Target, an acyl-CoA thioesterase from Eubacteriales: MLKHKHDFEVQGYELDSFNHVNNAVYLNYLESARWNFFKDHGYLEFMMSERIYPVVIEAHIKYIRELKIFNKCTIETVWDIESNYIIANHNIRNKDTGLKVAKSTVKMALVSEEKIIQDIPENLKNKIKKTI

Starting nanobody (VHH): QVQLQESGGGLVQAGGSLRLSCAASGSISAFNAVGWYRQAPGKQRELVAHSFTYGITLYADSVKGRFTISRDNAKNTVYLQMNSLKPEDTAVYYCNARSFSIGGSVKDYWGQGTQVTVSS

Structure prediction before any mutation:
């Protein structure tokens, strides 16, 4: 399973009226982690050349701890494949405290001009599986 | 339904700079990727640069370090700053916006193109 790390810092405009990060914003942090993974592993080039794109079908998130302004966090993502779906297992940790903040599983399908759920190309499967 | 209009092309000497603009009739934040392609005479259209969400960019190897893509979502405009231009950068430059979603097709929108000519 392929692993990836992405760091972020909470900004003031992301806070709710209780001075905590809004629950929906956690999903934005996770999306940013996935797009940085696509960049770091050459998947942006692949998507544009092959015209095959990942889209989110399902997202499950467990909120464990609140986040406050300027908290520094790491998102660790473990990538996997289940049938014709790409699975991102995200874990958010506070870098200052070491404590878990949130856990999420995101299920993605590949879309193309010809298929709503495109078969996962073998070279992509091999890259994801090689890191087990 | 989205219309893209390029501007800023022209004739420039080698080593010079140009800034291309692409104005969109709709919101560019609605697209998964916006950017630039180019086509030289007798060649296939090739990727130059794309801008994605969260500050993610993709450049062709031939332009890395010389070209910079940027966007202004409030103005619905994509820019390509081209520095240290070479004669081989001579081409028609096309703005592109691309979307992809579950249940929908991959969709491309293209501008009409703007000529960039780099003289030696």
């Amino acid at each position: 399973m392929l692993k990836h790390k992405h760091d972020f810092e909470v900004q003031g405009y992301e806070l709710d009226s209780f001075n905590h990060v809004n629950n929906a914003v956690y999903l934005n942090y996770l999306e940013s982690a996935r797009w940085n993974f696509f960049k770091d592993h050459g998947y942006l080039e692949f998507m544009m050349s092959e015209r095959i794109y990942p889209v989110v079908i399902e997202a499950h998130i467990k909120y464990i701890r609140e986040l406050k302004i300027f908290n520094k966090c790491t998102i660790e993502t473990v990538w996997d494949i289940e049938s014709n779906y790409i699975i991102a297992n995200h874990n958010i940790r506070n870098k200052d405290t070491g404590l878990k903040v949130a856990k999420s599983t995101v299920k993605m399908a590949l879309v193309s001009e010809e298929k709503i759920i495109q078969d996962i190309p073998e070279n992509l499967k091999n890259k994801i599986k090689k890191t087990i | 339904q989205v219309q893209l209009q390029e501007s800023g092309g022209g004739l420039v000497q080698a080593g010079g700079s140009l800034r291309l603009s692409c104005a969109a009739s709709g919101s560019i934040s609605a697209f998964n990727a916006v950017g630039w392609y180019r086509q030289a005479p007798g060649k296939q259209r090739e990727l130059v640069a794309h801008s994605f969400t969260y500050g993610i960019t993709l450049y062709a190897d031939s332009v890395k370090g010389r070209f910079t893509i940027s966007r202004d979502n409030a103005k619905n405009t994509v820019y390509l700053q081209m520095n240290s231009l070479k004669p081989e950068d001579t081409a028609v430059y096309y703005c592109n916006a691309r979307s992809f979603s579950i249940g929908g097709s991959v969709k491309d929108y293209w501008g009409q193109g703007t000529q960039v000519t780099v003289s030696s």

The target site has a helical side, where Trp35, Leu44 and Met48 offer a hydrophobic surface bordered by Glu31, Asn36 and Lys39. Beside it lie strands bearing Tyr53, Pro54, Val55 and Val111, and loops bearing Arg51 and Glu113. The binder's CDR2 covers the helical side and its CDR3 the strands and loops, and both reach target Trp35. Numbering is sequential along each chain and follows no antibody scheme. All structures and binding effects here are computed, and none is measured.

The first mutant is p.Ile56Val + p.Ser101Ile. Binder Ile56 rests against target Trp35, Asn36, Lys39 and Leu44, while binder Ser101 only grazes target Val55 and Val111. Swap in this pair and the predicted binding ends up far weaker. No reliable pose emerges, so lost packing at 56 cannot be distinguished from crowding at 101. The starting sequence remains the working design.

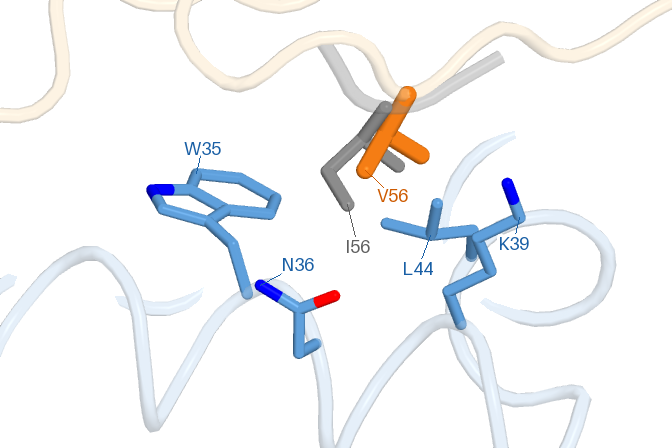
Binder replacement p.Ile56Val, old side chain gray and new orange, with target Trp35, Asn36, Lys39 and Leu44 in blue. Here and below, any dashes link polar atoms that lie close in one sampled model; the text counts only contacts that most of the models share.

In CDR3, p.Arg98His replaces an arginine that lies against target Tyr53 and hydrogen-bonds to it, close to the like charge of target Arg51. Basically, histidine pushes predicted binding downward. Its contacts are uncertain, but a short, rigid, polar ring may cover the tyrosine less well than arginine's aliphatic stem.

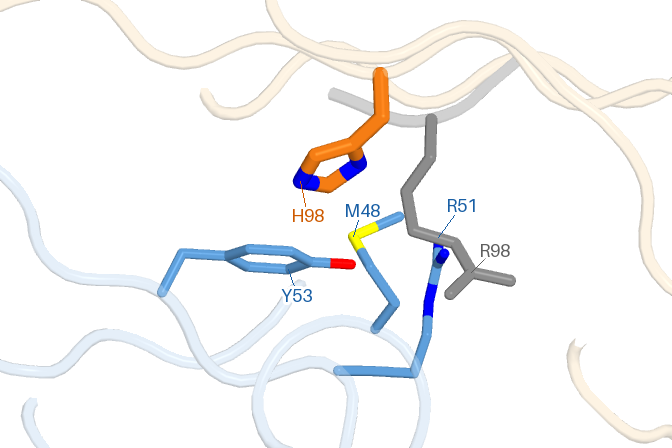
Replacement p.Arg98His with target Met48, Arg51 and Tyr53.

Mutant p.Phe52Leu + p.Tyr54Gln + p.Asp108Gly spans both loops. Binder Phe52 contacts target Trp35, Leu44 and Met48, and binder Asp108 forms a salt bridge with target Arg51. Binder Tyr54 lies along target Glu31, Ser32 and Trp35, hydrogen-bonding to Glu31 and the Asn28 backbone. So changed, the nanobody is predicted to bind much less readily. It has no dependable pose; losing two aromatic rings and a charge pair could all contribute.

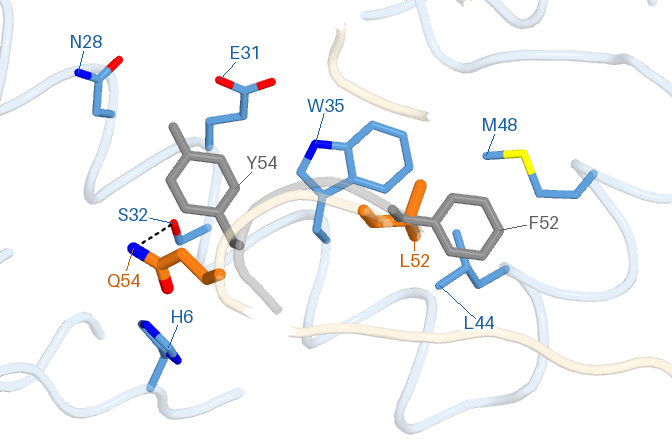
Replacements p.Tyr54Gln and p.Phe52Leu with target Asn28, Glu31, Trp35, Leu44 and Met48.

With p.Tyr54Lys + p.Leu58Met, the same hydrogen-bonding tyrosine changes alongside binder Leu58, which leans on target Leu44 and Glu45. Swap these in and the nanobody ends up a far weaker binder in the model. The new side chains cannot be placed with confidence. Lysine could in principle pair with target Glu31, but it probably cannot replace a flat ring against target Trp35.

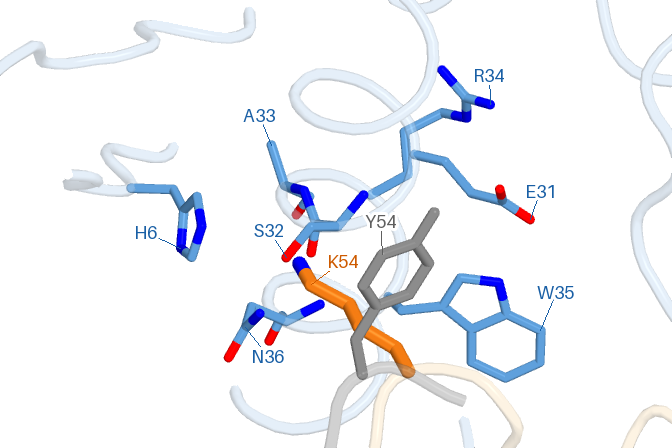
Replacement p.Tyr54Lys, laid onto the working design's pose, with target Glu31, Ser32 and Trp35.

Next comes p.Thr53Gln + p.Thr57Ser + p.Val106Leu. Binder Thr53 touches target Trp35, binder Thr57 skims target Lys39 and Leu44, and binder Val106 sits against target Tyr53, Ser112 and Glu113. Together, the replacements push predicted binding sharply downward. No trustworthy geometry results. The longer side chains at 53 and 106 may fit poorly, though none of the three is isolated.

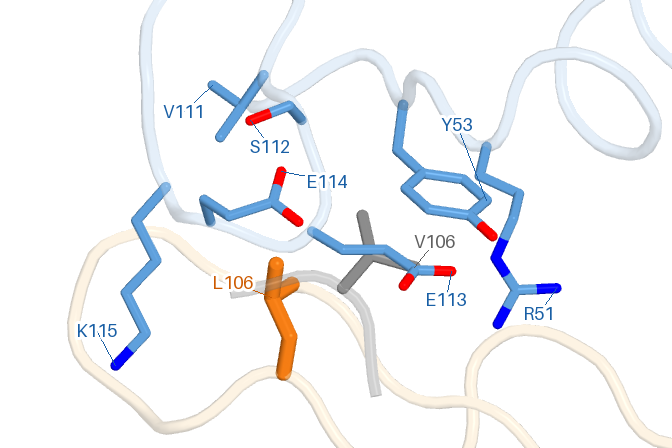
Replacement p.Val106Leu with target Tyr53, Val111, Ser112 and Glu113.

Mutant p.Leu58Phe + p.Phe100Tyr enlarges the binder leucine over target Leu44 and Glu45 and adds a hydroxyl to binder Phe100, whose ring meets target Trp35 and Tyr53. With both in place, the nanobody is expected to bind far less readily. The pose is unresolved, and either addition might disturb existing hydrophobic packing.

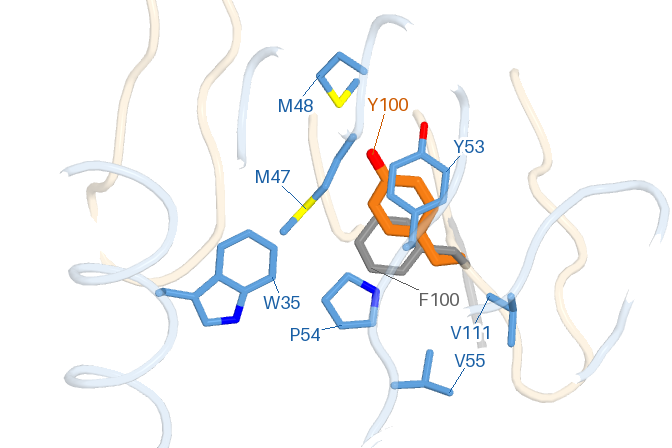
Replacement p.Phe100Tyr, overlaid on the working design's pose, with target Trp35, Met48, Tyr53 and Pro54.

In p.His50Arg + p.Tyr54Pro, the outgoing binder residues are His50, which contacts target Met48, and Tyr54, which bonds to target Asn28 and Glu31. Swap in arginine and proline and the modelled binding ends up much weaker. There is no firm pose to inspect. Proline has neither tyrosine's reach nor its hydroxyl, and arginine brings a charge toward a nonpolar partner, so both are plausible causes.

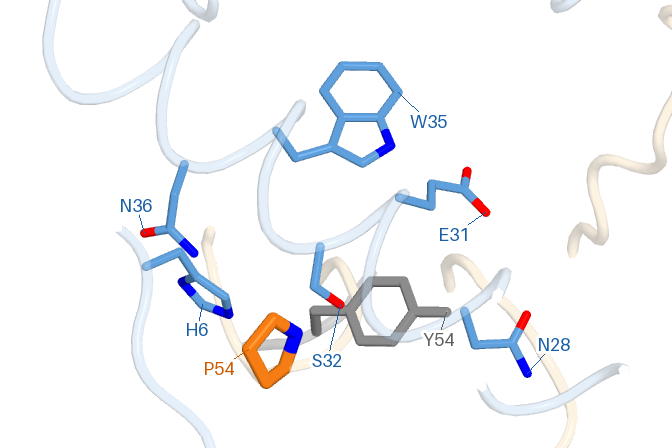
Replacement p.Tyr54Pro with target Asn28, Glu31, Ser32 and Trp35.

Taken alone, p.Phe100Tyr adds just a hydroxyl to the binder ring that meets target Trp35 and Tyr53. That one group pushes predicted binding steeply downward, again without a reliable pose. A likely reading is that the ring tip occupies a spot where a hydroxyl finds no room or no partner. This replacement could also suffice to explain the earlier loss with p.Leu58Phe.

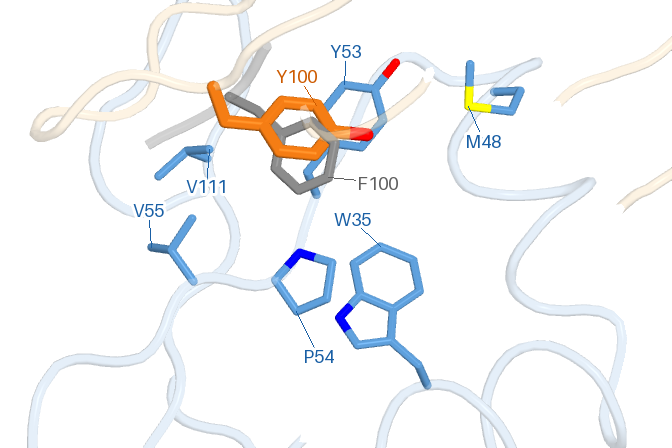
Replacement p.Phe100Tyr, set on the working design's pose, with target Trp35, Tyr53, Pro54 and Val111.

Mutant p.Phe52Ile + p.Phe100Asn + p.Ser101Asn alters both binder phenylalanines that touch target Trp35, plus the serine at the edge of target Val55 and Val111. The nanobody is now predicted to bind far less readily. Its placement is uncertain, but removing so much aromatic surface from around the tryptophan is a reasonable explanation.

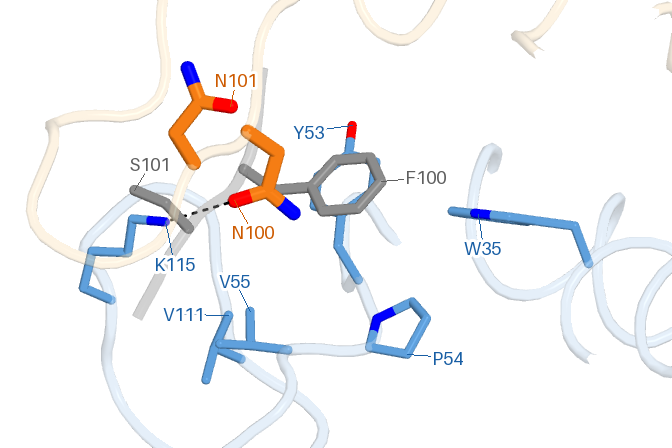
Replacements p.Phe100Asn and p.Ser101Asn with target Trp35, Tyr53, Val55 and Val111.

The charge reversal p.Asp108Arg acts on a binder aspartate that pairs with target Arg51 while sitting near target Glu113. Swap in arginine and the predicted binding ends up far weaker. No new contacts can be assigned. Presumably, turning the Arg51 salt bridge into a repulsion costs more than any attraction to Glu113 returns.

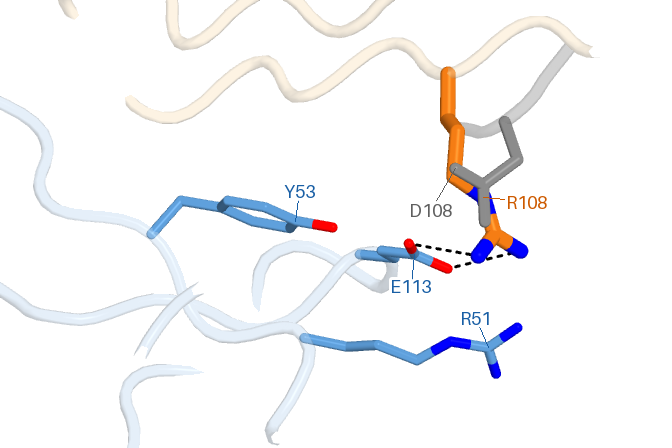
Replacement p.Asp108Arg with target Arg51, Tyr53 and Glu113.

In CDR2, p.Thr57Lys changes a threonine that has only glancing contact with target Lys39 and Leu44. Basically, lysine drives computed binding a long way down. With no settled pose, the cause is open: it may be repulsion from target Lys39, or the loss of a β-branched residue that supports the binder's local shape.

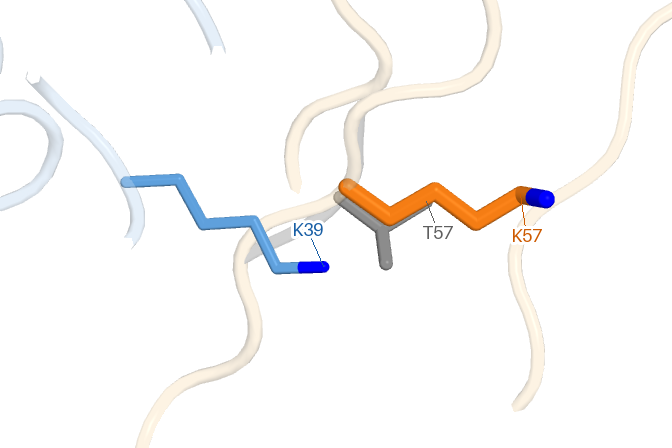
Replacement p.Thr57Lys with target Lys39.

Mutant p.Gly103Asn gives a side chain to a CDR3 glycine that just brushes target Ile116. The nanobody is now expected to bind less readily, and its pose is unclear. So faint a contact does not explain the loss; the loop may need backbone angles that glycine adopts most easily.

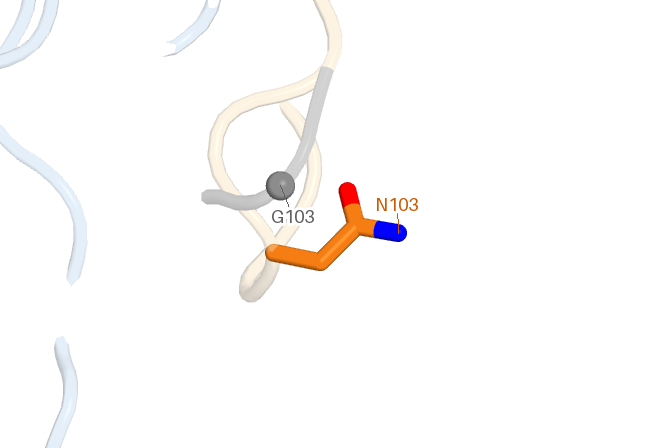
Replacement p.Gly103Asn, with no target residue near enough to be drawn.

The pair p.Ile56Arg + p.Val106Glu puts charges at two binder positions, the first contacting target Trp35, Asn36, Lys39 and Leu44, the second target Tyr53, Ser112 and Glu113. Swap them in and the predicted affinity ends up much lower. No credible pose is available. Each charge would sit near a like one on the target, Lys39 or Glu113, which may compound the loss of nonpolar packing.

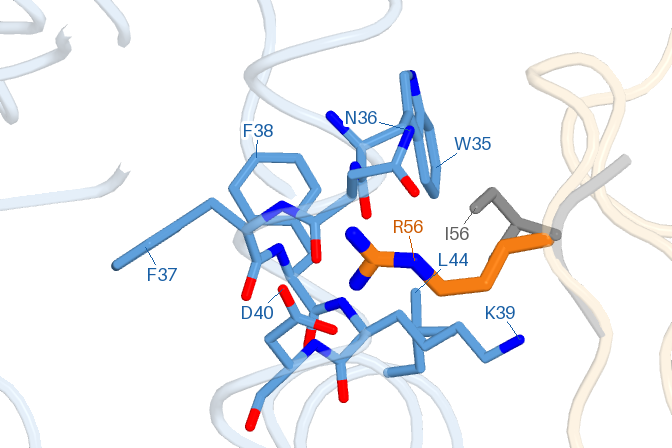
Replacement p.Ile56Arg, laid onto the working design's pose, with target Trp35, Asn36, Lys39 and Leu44.

Mutant p.Thr53Pro changes the CDR2 threonine that rests on target Trp35. Basically, proline pushes predicted binding upward. It touches the same tryptophan and adds no partner, so the contacts alone do not explain the gain. Its ring may hold the loop in a suitable shape between binder Phe52 and Tyr54. Pro53 enters the working design.

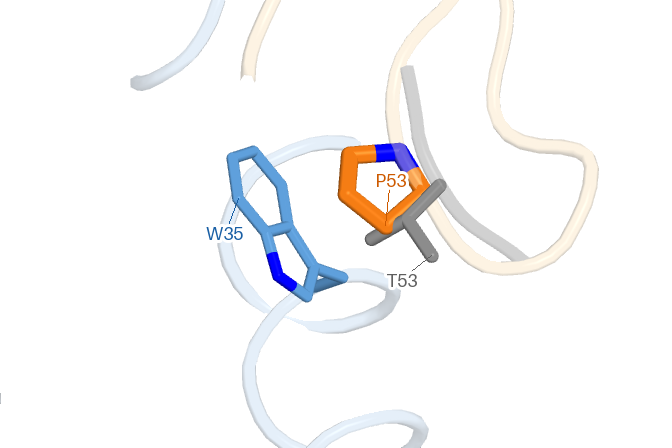
Replacement p.Thr53Pro with target Trp35.

On that background comes p.Ile56Val + p.Asp108Glu. Binder Ile56 here touches target Trp35, Asn36 and Lys39, and binder Asp108 bridges to target Arg51 near Glu113. With this pair, the nanobody is predicted to bind far more readily. Both new residues keep the same partners, while binder Tyr54 gains packing and a hydrogen bond with target Asn28. Glutamate's extra reach may ease the salt bridge and let CDR2 settle, but neither replacement is isolated. Both are carried forward. Valine's presence here suggests that the first mutant suffered from p.Ser101Ile or from its different background.

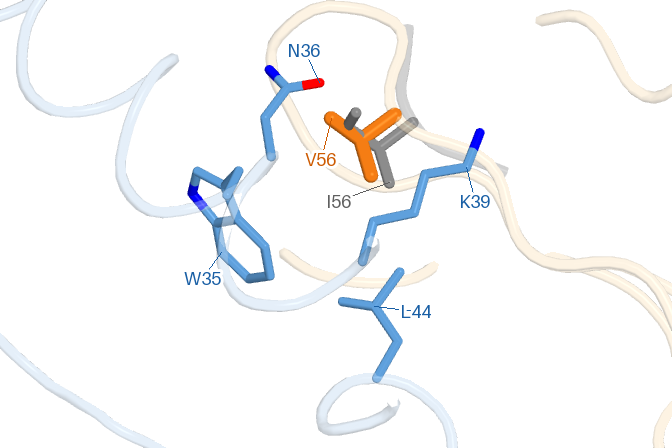
Replacement p.Ile56Val with target Trp35, Asn36, Lys39 and Leu44.

Mutant p.Tyr54Phe + p.Leu58Gln + p.Arg98Ser follows. Binder Tyr54 hydrogen-bonds to target Asn28 and Glu31, and binder Leu58 covers target Leu44 and Glu45. Binder Arg98 now lies against target Met48, bonding to its backbone and to target Tyr53. Swap in all three and the modelled binding ends up far weaker than the working design's. The pose is indeterminate. The missing hydroxyl, a polar residue at 58 and a very short one at 98 could each be responsible.

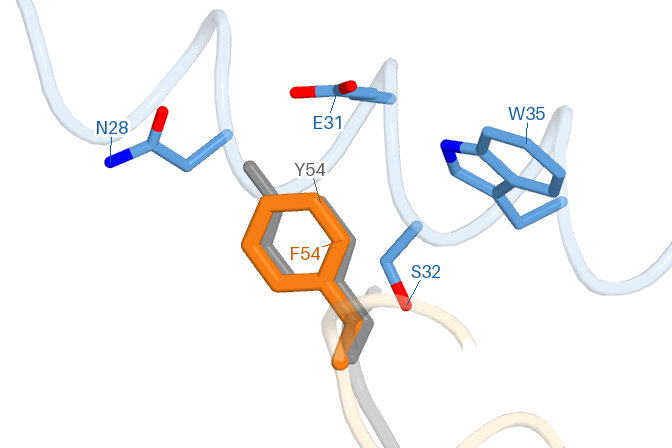
Replacement p.Tyr54Phe, overlaid on the working design's pose, with target Asn28, Glu31, Ser32 and Trp35.

Within CDR3, p.Arg98Leu + p.Phe100Trp + p.Ser105Gly changes the arginine bonded to target Met48 and Tyr53, the phenylalanine against target Trp35 and Tyr53, and a serine that scarcely reaches target Glu113. Together they push predicted binding upward. Binder Leu98 nestles against target Met48 and Tyr53, giving up the hydrogen bonds but also the like charge near target Arg51. Binder Trp100 keeps both aromatic partners, extends to target Pro54 and Val111, and hydrogen-bonds to the Pro54 backbone. Binder Gly105 makes no steady contact. Elsewhere, binder Ala33 leaves target Met48, and binder Tyr54 loses its bond to target Asn28.

Size alone therefore seems not to be tyrosine's problem at 100: the indole may put its donor where a backbone carbonyl can accept it, as a para hydroxyl might not. Leucine may likewise supply nonpolar cover that histidine and serine lack. The gain belongs to the set, and all three join the working design.

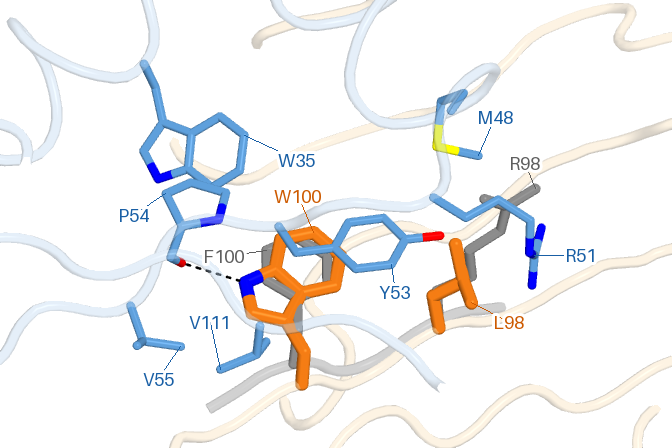
Replacements p.Phe100Trp and p.Arg98Leu with target Trp35, Met48, Arg51, Tyr53, Pro54 and Val111.

Mutant p.Phe52Ile + p.Leu58Ile + p.Ser101Leu alters the binder ring on target Trp35, Leu44 and Met48, the leucine on target Leu44 and Glu45, and the serine bordering target Val55 and Val111. The nanobody is now predicted to bind much less readily, with no well-defined pose. Branched aliphatic side chains may fit poorly despite being hydrophobic. Every mutant that removes binder Phe52 or enlarges Ser101 fares badly, though always with other replacements present.

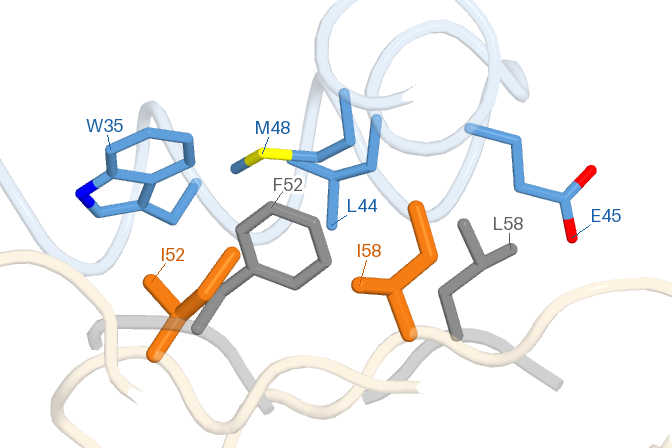
Replacements p.Phe52Ile and p.Leu58Ile with target Trp35, Leu44, Glu45 and Met48.

The best design overall carries p.Thr53Pro + p.Ile56Val + p.Arg98Leu + p.Phe100Trp + p.Ser105Gly + p.Asp108Glu. It is predicted to bind far better than the starting nanobody, and its interface is modelled with confidence.

Its sequence: QVQLQESGGGLVQAGGSLRLSCAASGSISAFNAVGWYRQAPGKQRELVAHSFPYGVTLYADSVKGRFTISRDNAKNTVYLQMNSLKPEDTAVYYCNALSWSIGGGVKEYWGQGTQVTVSS

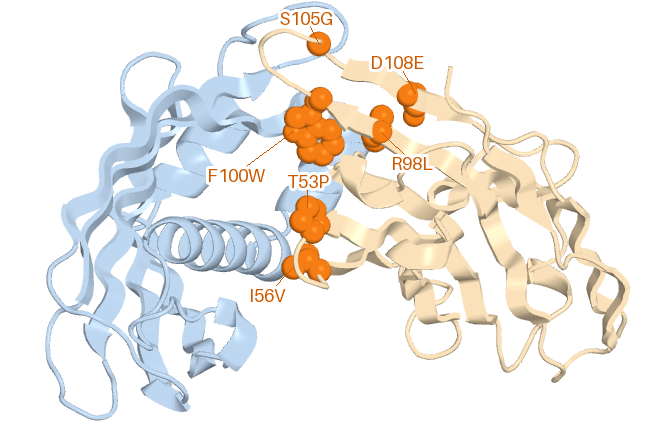
The whole final complex, target pale blue and binder pale orange, with side chains that differ from the start as orange spheres.

The predictions favor a binder that surrounds target Trp35 with rings and compact nonpolar groups: phenylalanine at 52, proline at 53, tyrosine at 54, valine at 56 and tryptophan at 100. Binder Leu58 and Leu98 extend that cover to target Leu44, Met48 and Tyr53, while binder Ile102 and Val106 lie over the strands and adjoining loop. The favored polar contacts join binder Tyr54 to target Glu31, binder Trp100 to the target Pro54 backbone, and an acid at 108 to target Arg51. Of the adopted replacements, only Pro53 shows its benefit alone.

Single replacements argue against tyrosine at binder position 100, arginine at 108 and lysine at 57, and less strongly against histidine at 98 and asparagine at 103. With less certainty, the combined mutants favor keeping binder His50, Phe52, Tyr54 and Leu58, leaving 101 small, and avoiding charge at 56 and 106. Even positions that hardly meet the target deserve care, since changing them can lower predicted binding.